The starting design is a 75-residue minibinder that lays its first and third helices against phosphopantetheine adenylyltransferase from Alkaliphilus metalliredigens. All structures and binding effects described here are computed, not measured.

Target sequence: MKVGIYPGSFDPITNGHIDIIKRASEIYDRVIVSVMQNPNKNPMFTLGERVALIEQIIQPYSNIEVDCFSGLLIDYAREKGAKVIIKGLRAVSDFEYELQMALMNRKLCPEVETVFLMTNSQYSYLSSSLVKEVAKFKGDVSEFVPEIVLQAMSKKS

Starting binder: QESPLEKMIKVLAQIIERWEEEYGNKDEKSRKKLKRMKKKYDRIQEIANSGDELSDEEYAEIEKLMLELLEVMKQ

Modelled complex:
Amino acid sequence: MKVGIYPGSFDPITNGHIDIIKRASEIYDRVIVSVMQNPNKNPMFTLGERVALIEQIIQPYSNIEVDCFSGLLIDYAREKGAKVIIKGLRAVSDFEYELQMALMNRKLCPEVETVFLMTNSQYSYLSSSLVKEVAKFKGDVSEFVPEIVLQAMSKKS
Amino acid sequence: QESPLEKMIKVLAQIIERWEEEYGNKDEKSRKKLKRMKKKYDRIQEIANSGDELSDEEYAEIEKLMLELLEVMKQ
Repeated sequence: MKVGIYPGSFDPITNGHIDIIKRASEIYDRVIVSVMQNPNKNPMFTLGERVALIEQIIQPYSNIEVDCFSGLLIDYAREKGAKVIIKGLRAVSDFEYELQMALMNRKLCPEVETVFLMTNSQYSYLSSSLVKEVAKFKGDVSEFVPEIVLQAMSKKS
Repeated sequence: QESPLEKMIKVLAQIIERWEEEYGNKDEKSRKKLKRMKKKYDRIQEIANSGDELSDEEYAEIEKLMLELLEVMKQ
């Protein structure tokens, strides 16, 4: 049984993230969308809010669940019995850093592999940061996030 | 059919138009900001129109320019 984890801040989750989640669900027996707690960031949504939004979004998928964690990703992956850490890849410069992290994680836990899924080129420019900034200027972000995320964002402005 | 990138570029154009209507002629500082925003917008369009398929590096440059444009709007 191949269990993959897809870690991220998801603040908020975007259509780019959902593209990766959908593709991962077609490859792995079980996918855990794992919301990372980062106390040094200034998030738009609390950890609970991010988990709740993802919970609703993944309802159509029988093999996807949402979780949250803090601390080292590799320790979390081991605790979940995950075989795979799933990463979305946008550009070559991102790959160099991610490769170094993957090699270190392999040394720490040889039974866990990092797998890169290529981001759909239509979303290579798209980040949670861009969505948040556009929304601050009352730009229409409805095409870039799920409807429930859009509604949740409107309540924050 | 319009791509998500083309839709985002249109959203930025709308934001710039609204900002120009509210602030664009208030003073010289605002006029200079508008010129900088429009220059970044024009650069985004130039990259987006440069070919049938954009490289990953070109997409990353577009995101950077979009964030920089919006940062100029902040006072």

Helix 1 runs from target Q122 and Y125 across L130 and V134 to the loop around G139. Helix 3 stretches from target R90 to F137. Binder K7, E63 and K74 form salt bridges with target E143, R90 and E133, respectively. Below, residues numbered up to 75 are the binder's and higher numbers are the target's. Each trial alters the best design so far, called the baseline.

The first trial, R18W, severely compromises predicted affinity. The helix 1 arginine hydrogen-bonds to the backbone of target F137 and K138, whereas tryptophan finds no lasting contact. Backbone carbonyls probably suit a long, flexible donor better than a rigid ring.

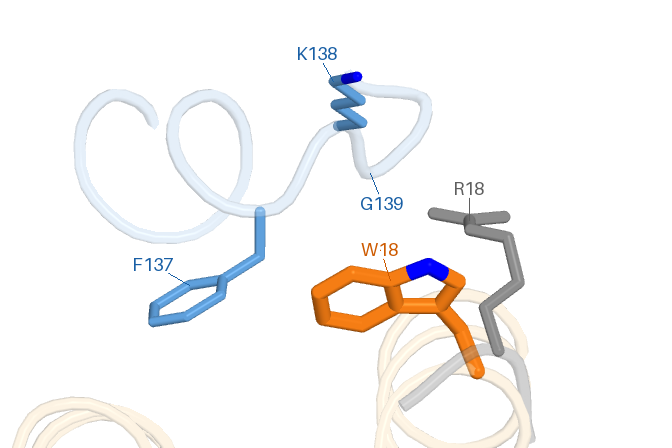
R18W near target F137, K138 and G139, with the old side chain gray, the new one orange and target residues blue. The close-ups each come from a single predicted structure, whose polar contacts are dashed; the text follows the consensus of the predictions, so the two can differ.

For Y59H, on helix 3, the prediction is no real difference, and the baseline stands. Histidine still touches target S121 and S124, losing Y125 but adding a hydrogen bond to the S121 backbone, changes that may offset each other.

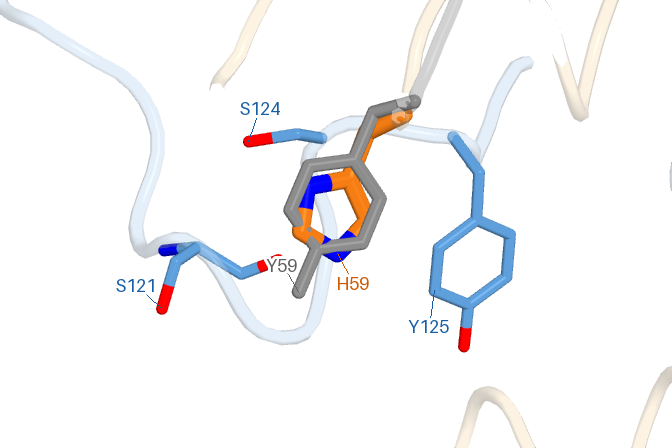
Y59H beside target S121, S124 and Y125.

Set against the baseline, E63I is far inferior in modelled binding. The helix 3 glutamate pairs with target R90, hydrogen-bonds to S127 and rests on Y125. Isoleucine can supply neither polar interaction, a likely cause, although the variant cannot be placed reliably enough to read its contacts.

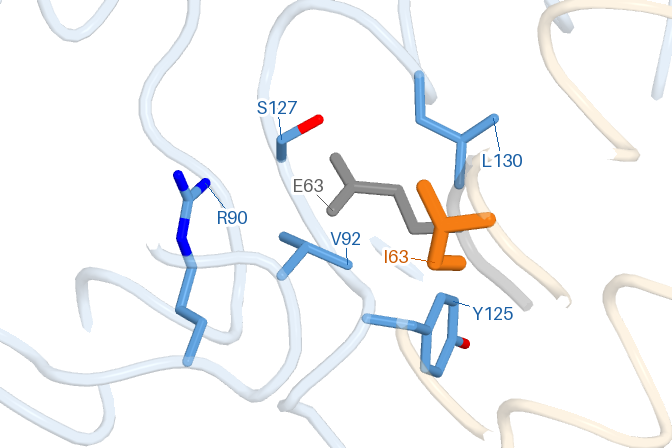
E63I among target R90, Y125 and S127.

Bearing A60G, the binder is predicted to bind more strongly, and this becomes the baseline. Alanine has no stable contact from this helix 3 position, and glycine only grazes target A91 and V92, while binder D56 loses touch with R90. These contacts do not explain the gain.

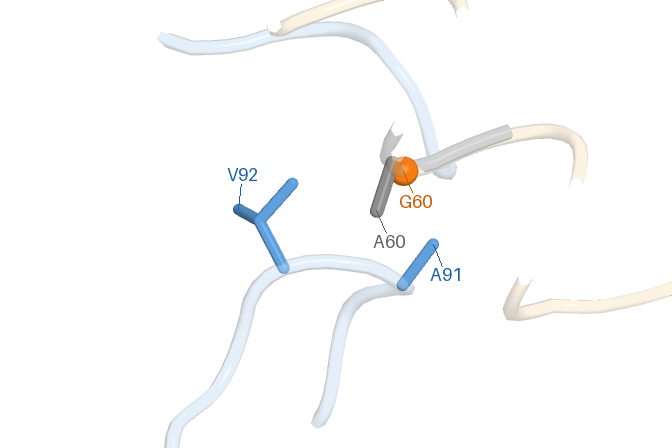
A60G opposite target A91 and V92.

The Y59L variant is expected to bind about as strongly as the baseline and is not retained. Leucine keeps target S124 but gives up S121 and Y125, suggesting that the tyrosine ring's broader coverage adds little.

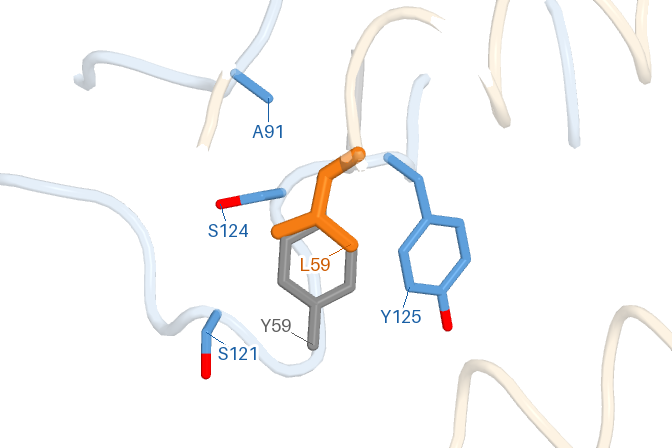
Y59L near target S121, S124 and Y125.

The computed verdict on E63Q is that it destabilizes binding. Glutamine preserves the packing against target V92 and Y125 and the hydrogen bond to S127, but loses the salt bridge to R90. Because the side chains are so similar in shape, the comparison points to the negative charge itself.

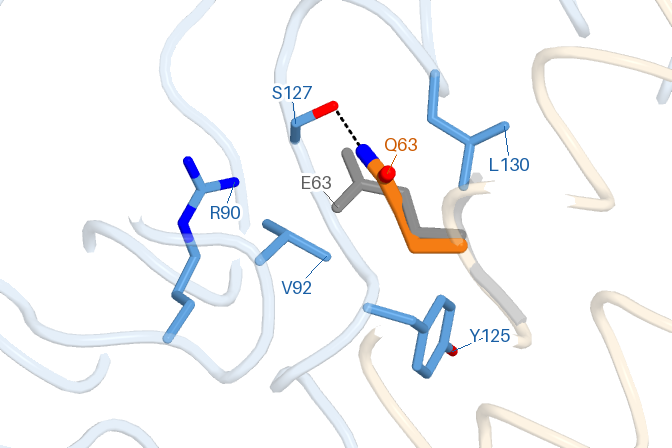
E63Q with target R90, V92, Y125 and S127.

Predicted affinity is compromised by K7Y, on helix 1. Tyrosine hydrogen-bonds to target D140 and lies against D140, E143 and F144, but the salt bridge to E143 disappears, as does binder V11's contact with D140. A wider footprint apparently fails to repay these losses.

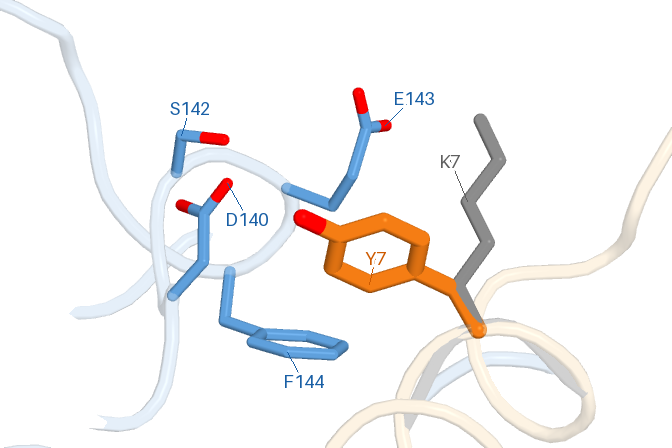
K7Y beside target D140, E143 and F144.

For D56Y, the prediction is better binding, and the swap joins A60G in the baseline. Where the helix 3 aspartate touches only target A91, tyrosine reaches R90, M118 and S124, and binder S3 gains a hydrogen bond to Q122. The ring plausibly covers nonpolar surface, including the methionine, that a short carboxylate cannot.

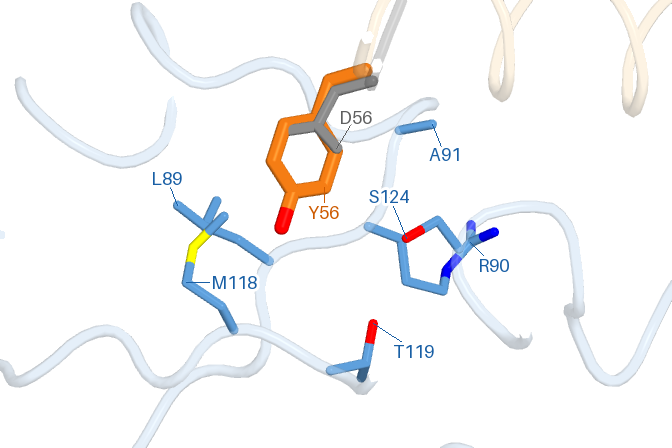
D56Y among target R90, A91, M118 and S124.

Compared with this baseline, Y56D + M73L is inferior in modelled binding. Position 56 retreats to target A91 and the S3 hydrogen bond vanishes, while leucine at 73, further along helix 3, meets F137 as methionine does. Reversal of the preceding gain is the likelier cause, though this trial alone cannot separate the swaps.

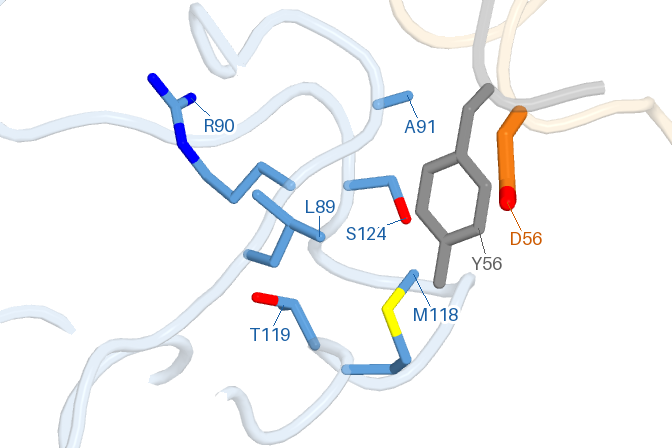
Y56D near target R90, A91, M118 and S124.

With R18Y, the binder is predicted to bind less strongly. Like tryptophan, tyrosine forfeits the hydrogen bonds to the backbone of target F137 and K138 and settles on nothing else. Its hydroxyl seems no substitute for arginine's guanidinium group.

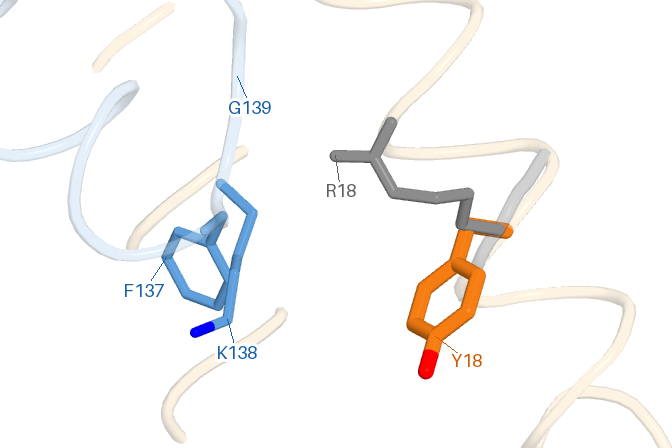
R18Y alongside target F137, K138 and G139.

The L12Y + Y56G variant is expected to bind far less strongly than the baseline. On helix 1, position 12 trades a glancing touch on target V134 for packing against L130, while glycine at 56 abandons R90, M118 and S124. The binder shifts: its W19 and Y23 reach target F137, and its P4 gains S121 but loses Y123 and the backbone hydrogen bond to Y125. Added bulk, the missing ring at 56, or both could be responsible.

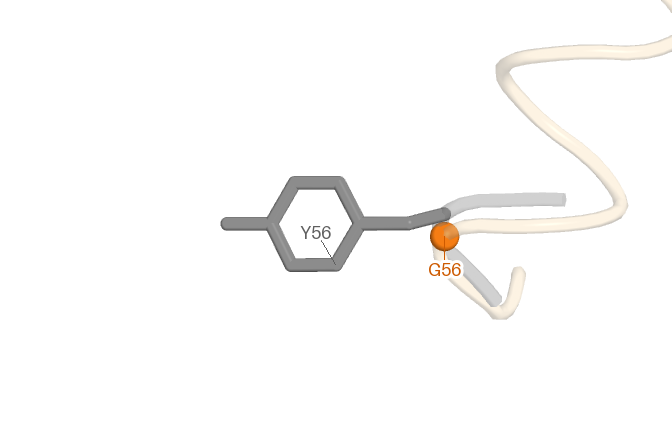
Y56G, with the old binder superimposed on the new pose.

Y56W is computed to be neutral for binding, so tyrosine stays. Tryptophan retains target R90 and M118 and exchanges S124 for L89 and A91, while binder L67 loses E133. The site appears to accommodate a larger ring without rewarding it.

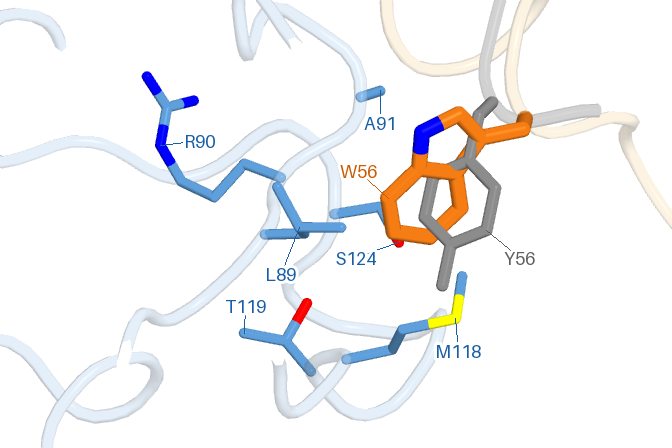
Y56W against target L89, R90, A91 and M118.

Predicted affinity improves with P4L + K74S, and both swaps are carried forward. Early in helix 1, leucine keeps proline's contacts with target Q122, Y123 and Y125 and adds F144, although binder S3 loses its hydrogen bond. Late in helix 3, serine gives up the salt bridge to E133 and contact with F137, but hydrogen-bonds to K136, which previously faced a like charge. Extra hydrophobic packing and relief of repulsion are both plausible, and neither swap is tested alone.

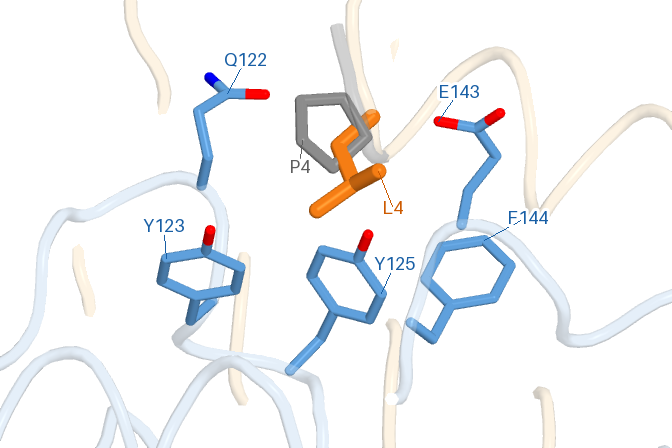
P4L among target Q122, Y123, Y125 and F144.

For M73L by itself, the prediction is no appreciable difference, and methionine remains. Either side chain rests on target F137, which supports attributing the earlier paired loss to Y56D.

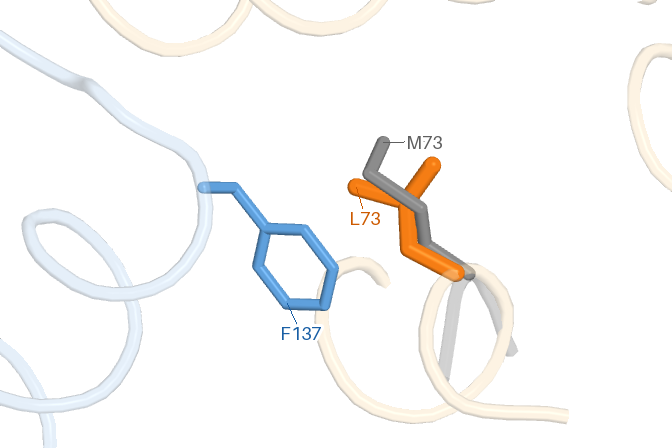
M73L beside target F137.

Against the baseline, I15Q is far inferior in modelled binding. The helix 1 isoleucine nestles against target V134, F137 and G139. Glutamine adds hydrogen bonds to the V134 and F137 backbone, but both it and binder L70 cease to pack against F137. The new bonds probably cannot pay for stripping water from an amide and loosening a hydrophobic cluster.

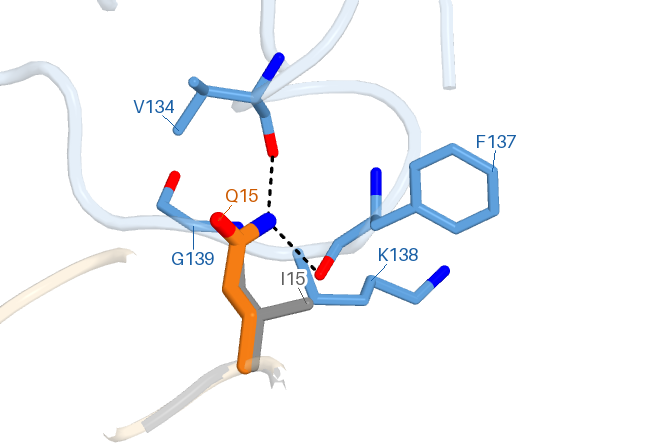
I15Q with target V134, F137 and G139.

Carrying V11Y, the binder is predicted to bind much less strongly. Valine, on helix 1, sits against target G139 and D140, and the variant has no dependable bound arrangement. Tyrosine may simply be too large for so close an approach to the loop.

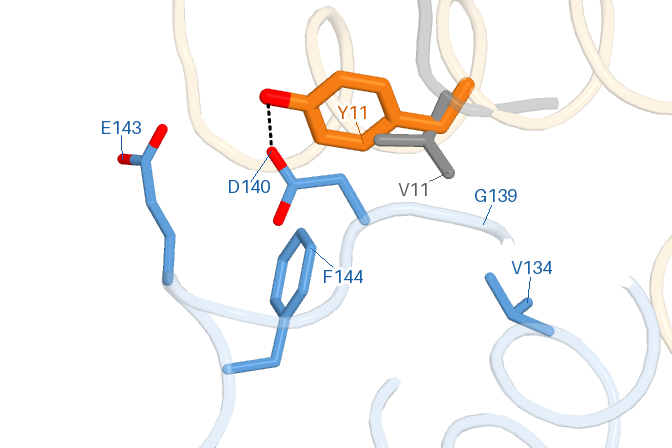
V11Y near target V134, G139 and D140.

The Y56F variant is expected to bind about as well as the baseline and is not adopted. Tyrosine touches only target M118 in the current baseline, and phenylalanine touches R90, A91 and M118. The hydroxyl therefore seems dispensable.

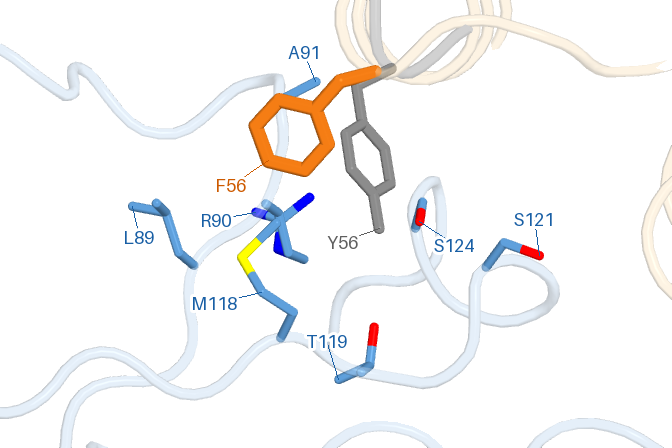
Y56F beside target R90, A91 and M118.

The computed verdict on M73A is neutral, leaving the baseline unchanged. Even alanine maintains contact with target F137, so side-chain length appears to matter little here.

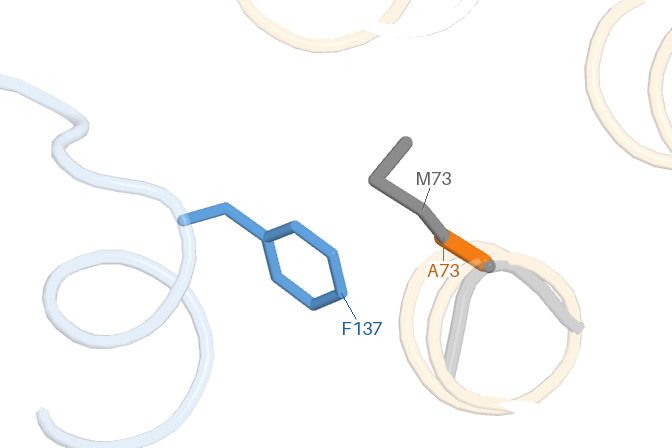
M73A next to target F137.

Predicted affinity is essentially unaltered by G60A, and glycine is kept. Glycine now has no persistent contact, while alanine meets target A91 and V92. The earlier benefit of glycine may depend on the surrounding sequence, but the contacts leave this unresolved.

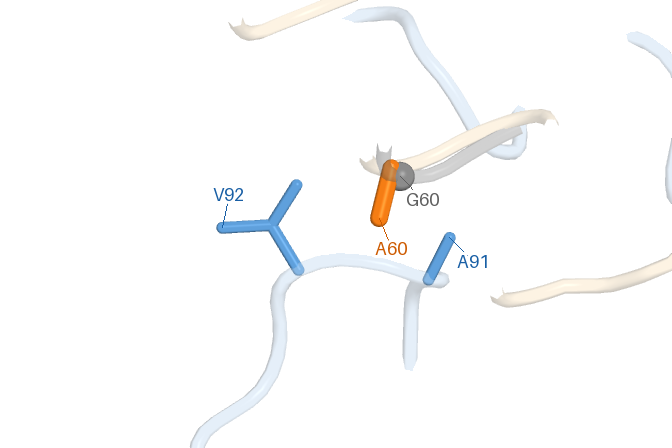
G60A facing target A91 and V92.

The best design overall is P4L + D56Y + A60G + K74S, which has a confidently modelled interface and is predicted to bind far better than the start.

Final binder: QESLLEKMIKVLAQIIERWEEEYGNKDEKSRKKLKRMKKKYDRIQEIANSGDELSYEEYGEIEKLMLELLEVMSQ

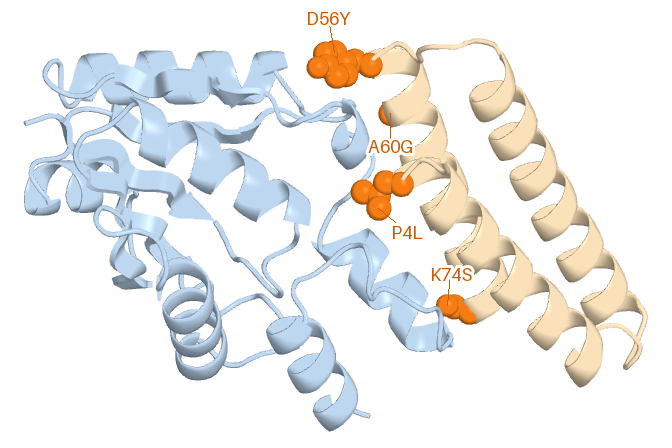
The final complex, with the target pale blue, the binder pale orange and side chains that differ from the start as orange spheres.

The predictions favor a nonpolar center flanked by specific polar contacts. Binder M8, I15, M66, L67 and L70 cover target L130, V134 and F137, although of these only I15 is tested. Position 15 favors a hydrophobic side chain, and position 11 appears to need a compact one. Around them, the preferred residues are glutamate at 63 for target R90, lysine at 7 for E143, and arginine at 18 for the backbone of F137 and K138. An aromatic ring at 56 suits target M118, with tyrosine, phenylalanine and tryptophan serving similarly. Leucine at 4 and serine at 74 are favored as a pair, whereas 59 and 73 tolerate the replacements tried, and 60 accepts glycine or alanine in the final setting. The predictions argue against removing the charge at 63, putting aromatic rings at 7, 11 or 18, placing a polar amide at 15, or returning 56 to aspartate.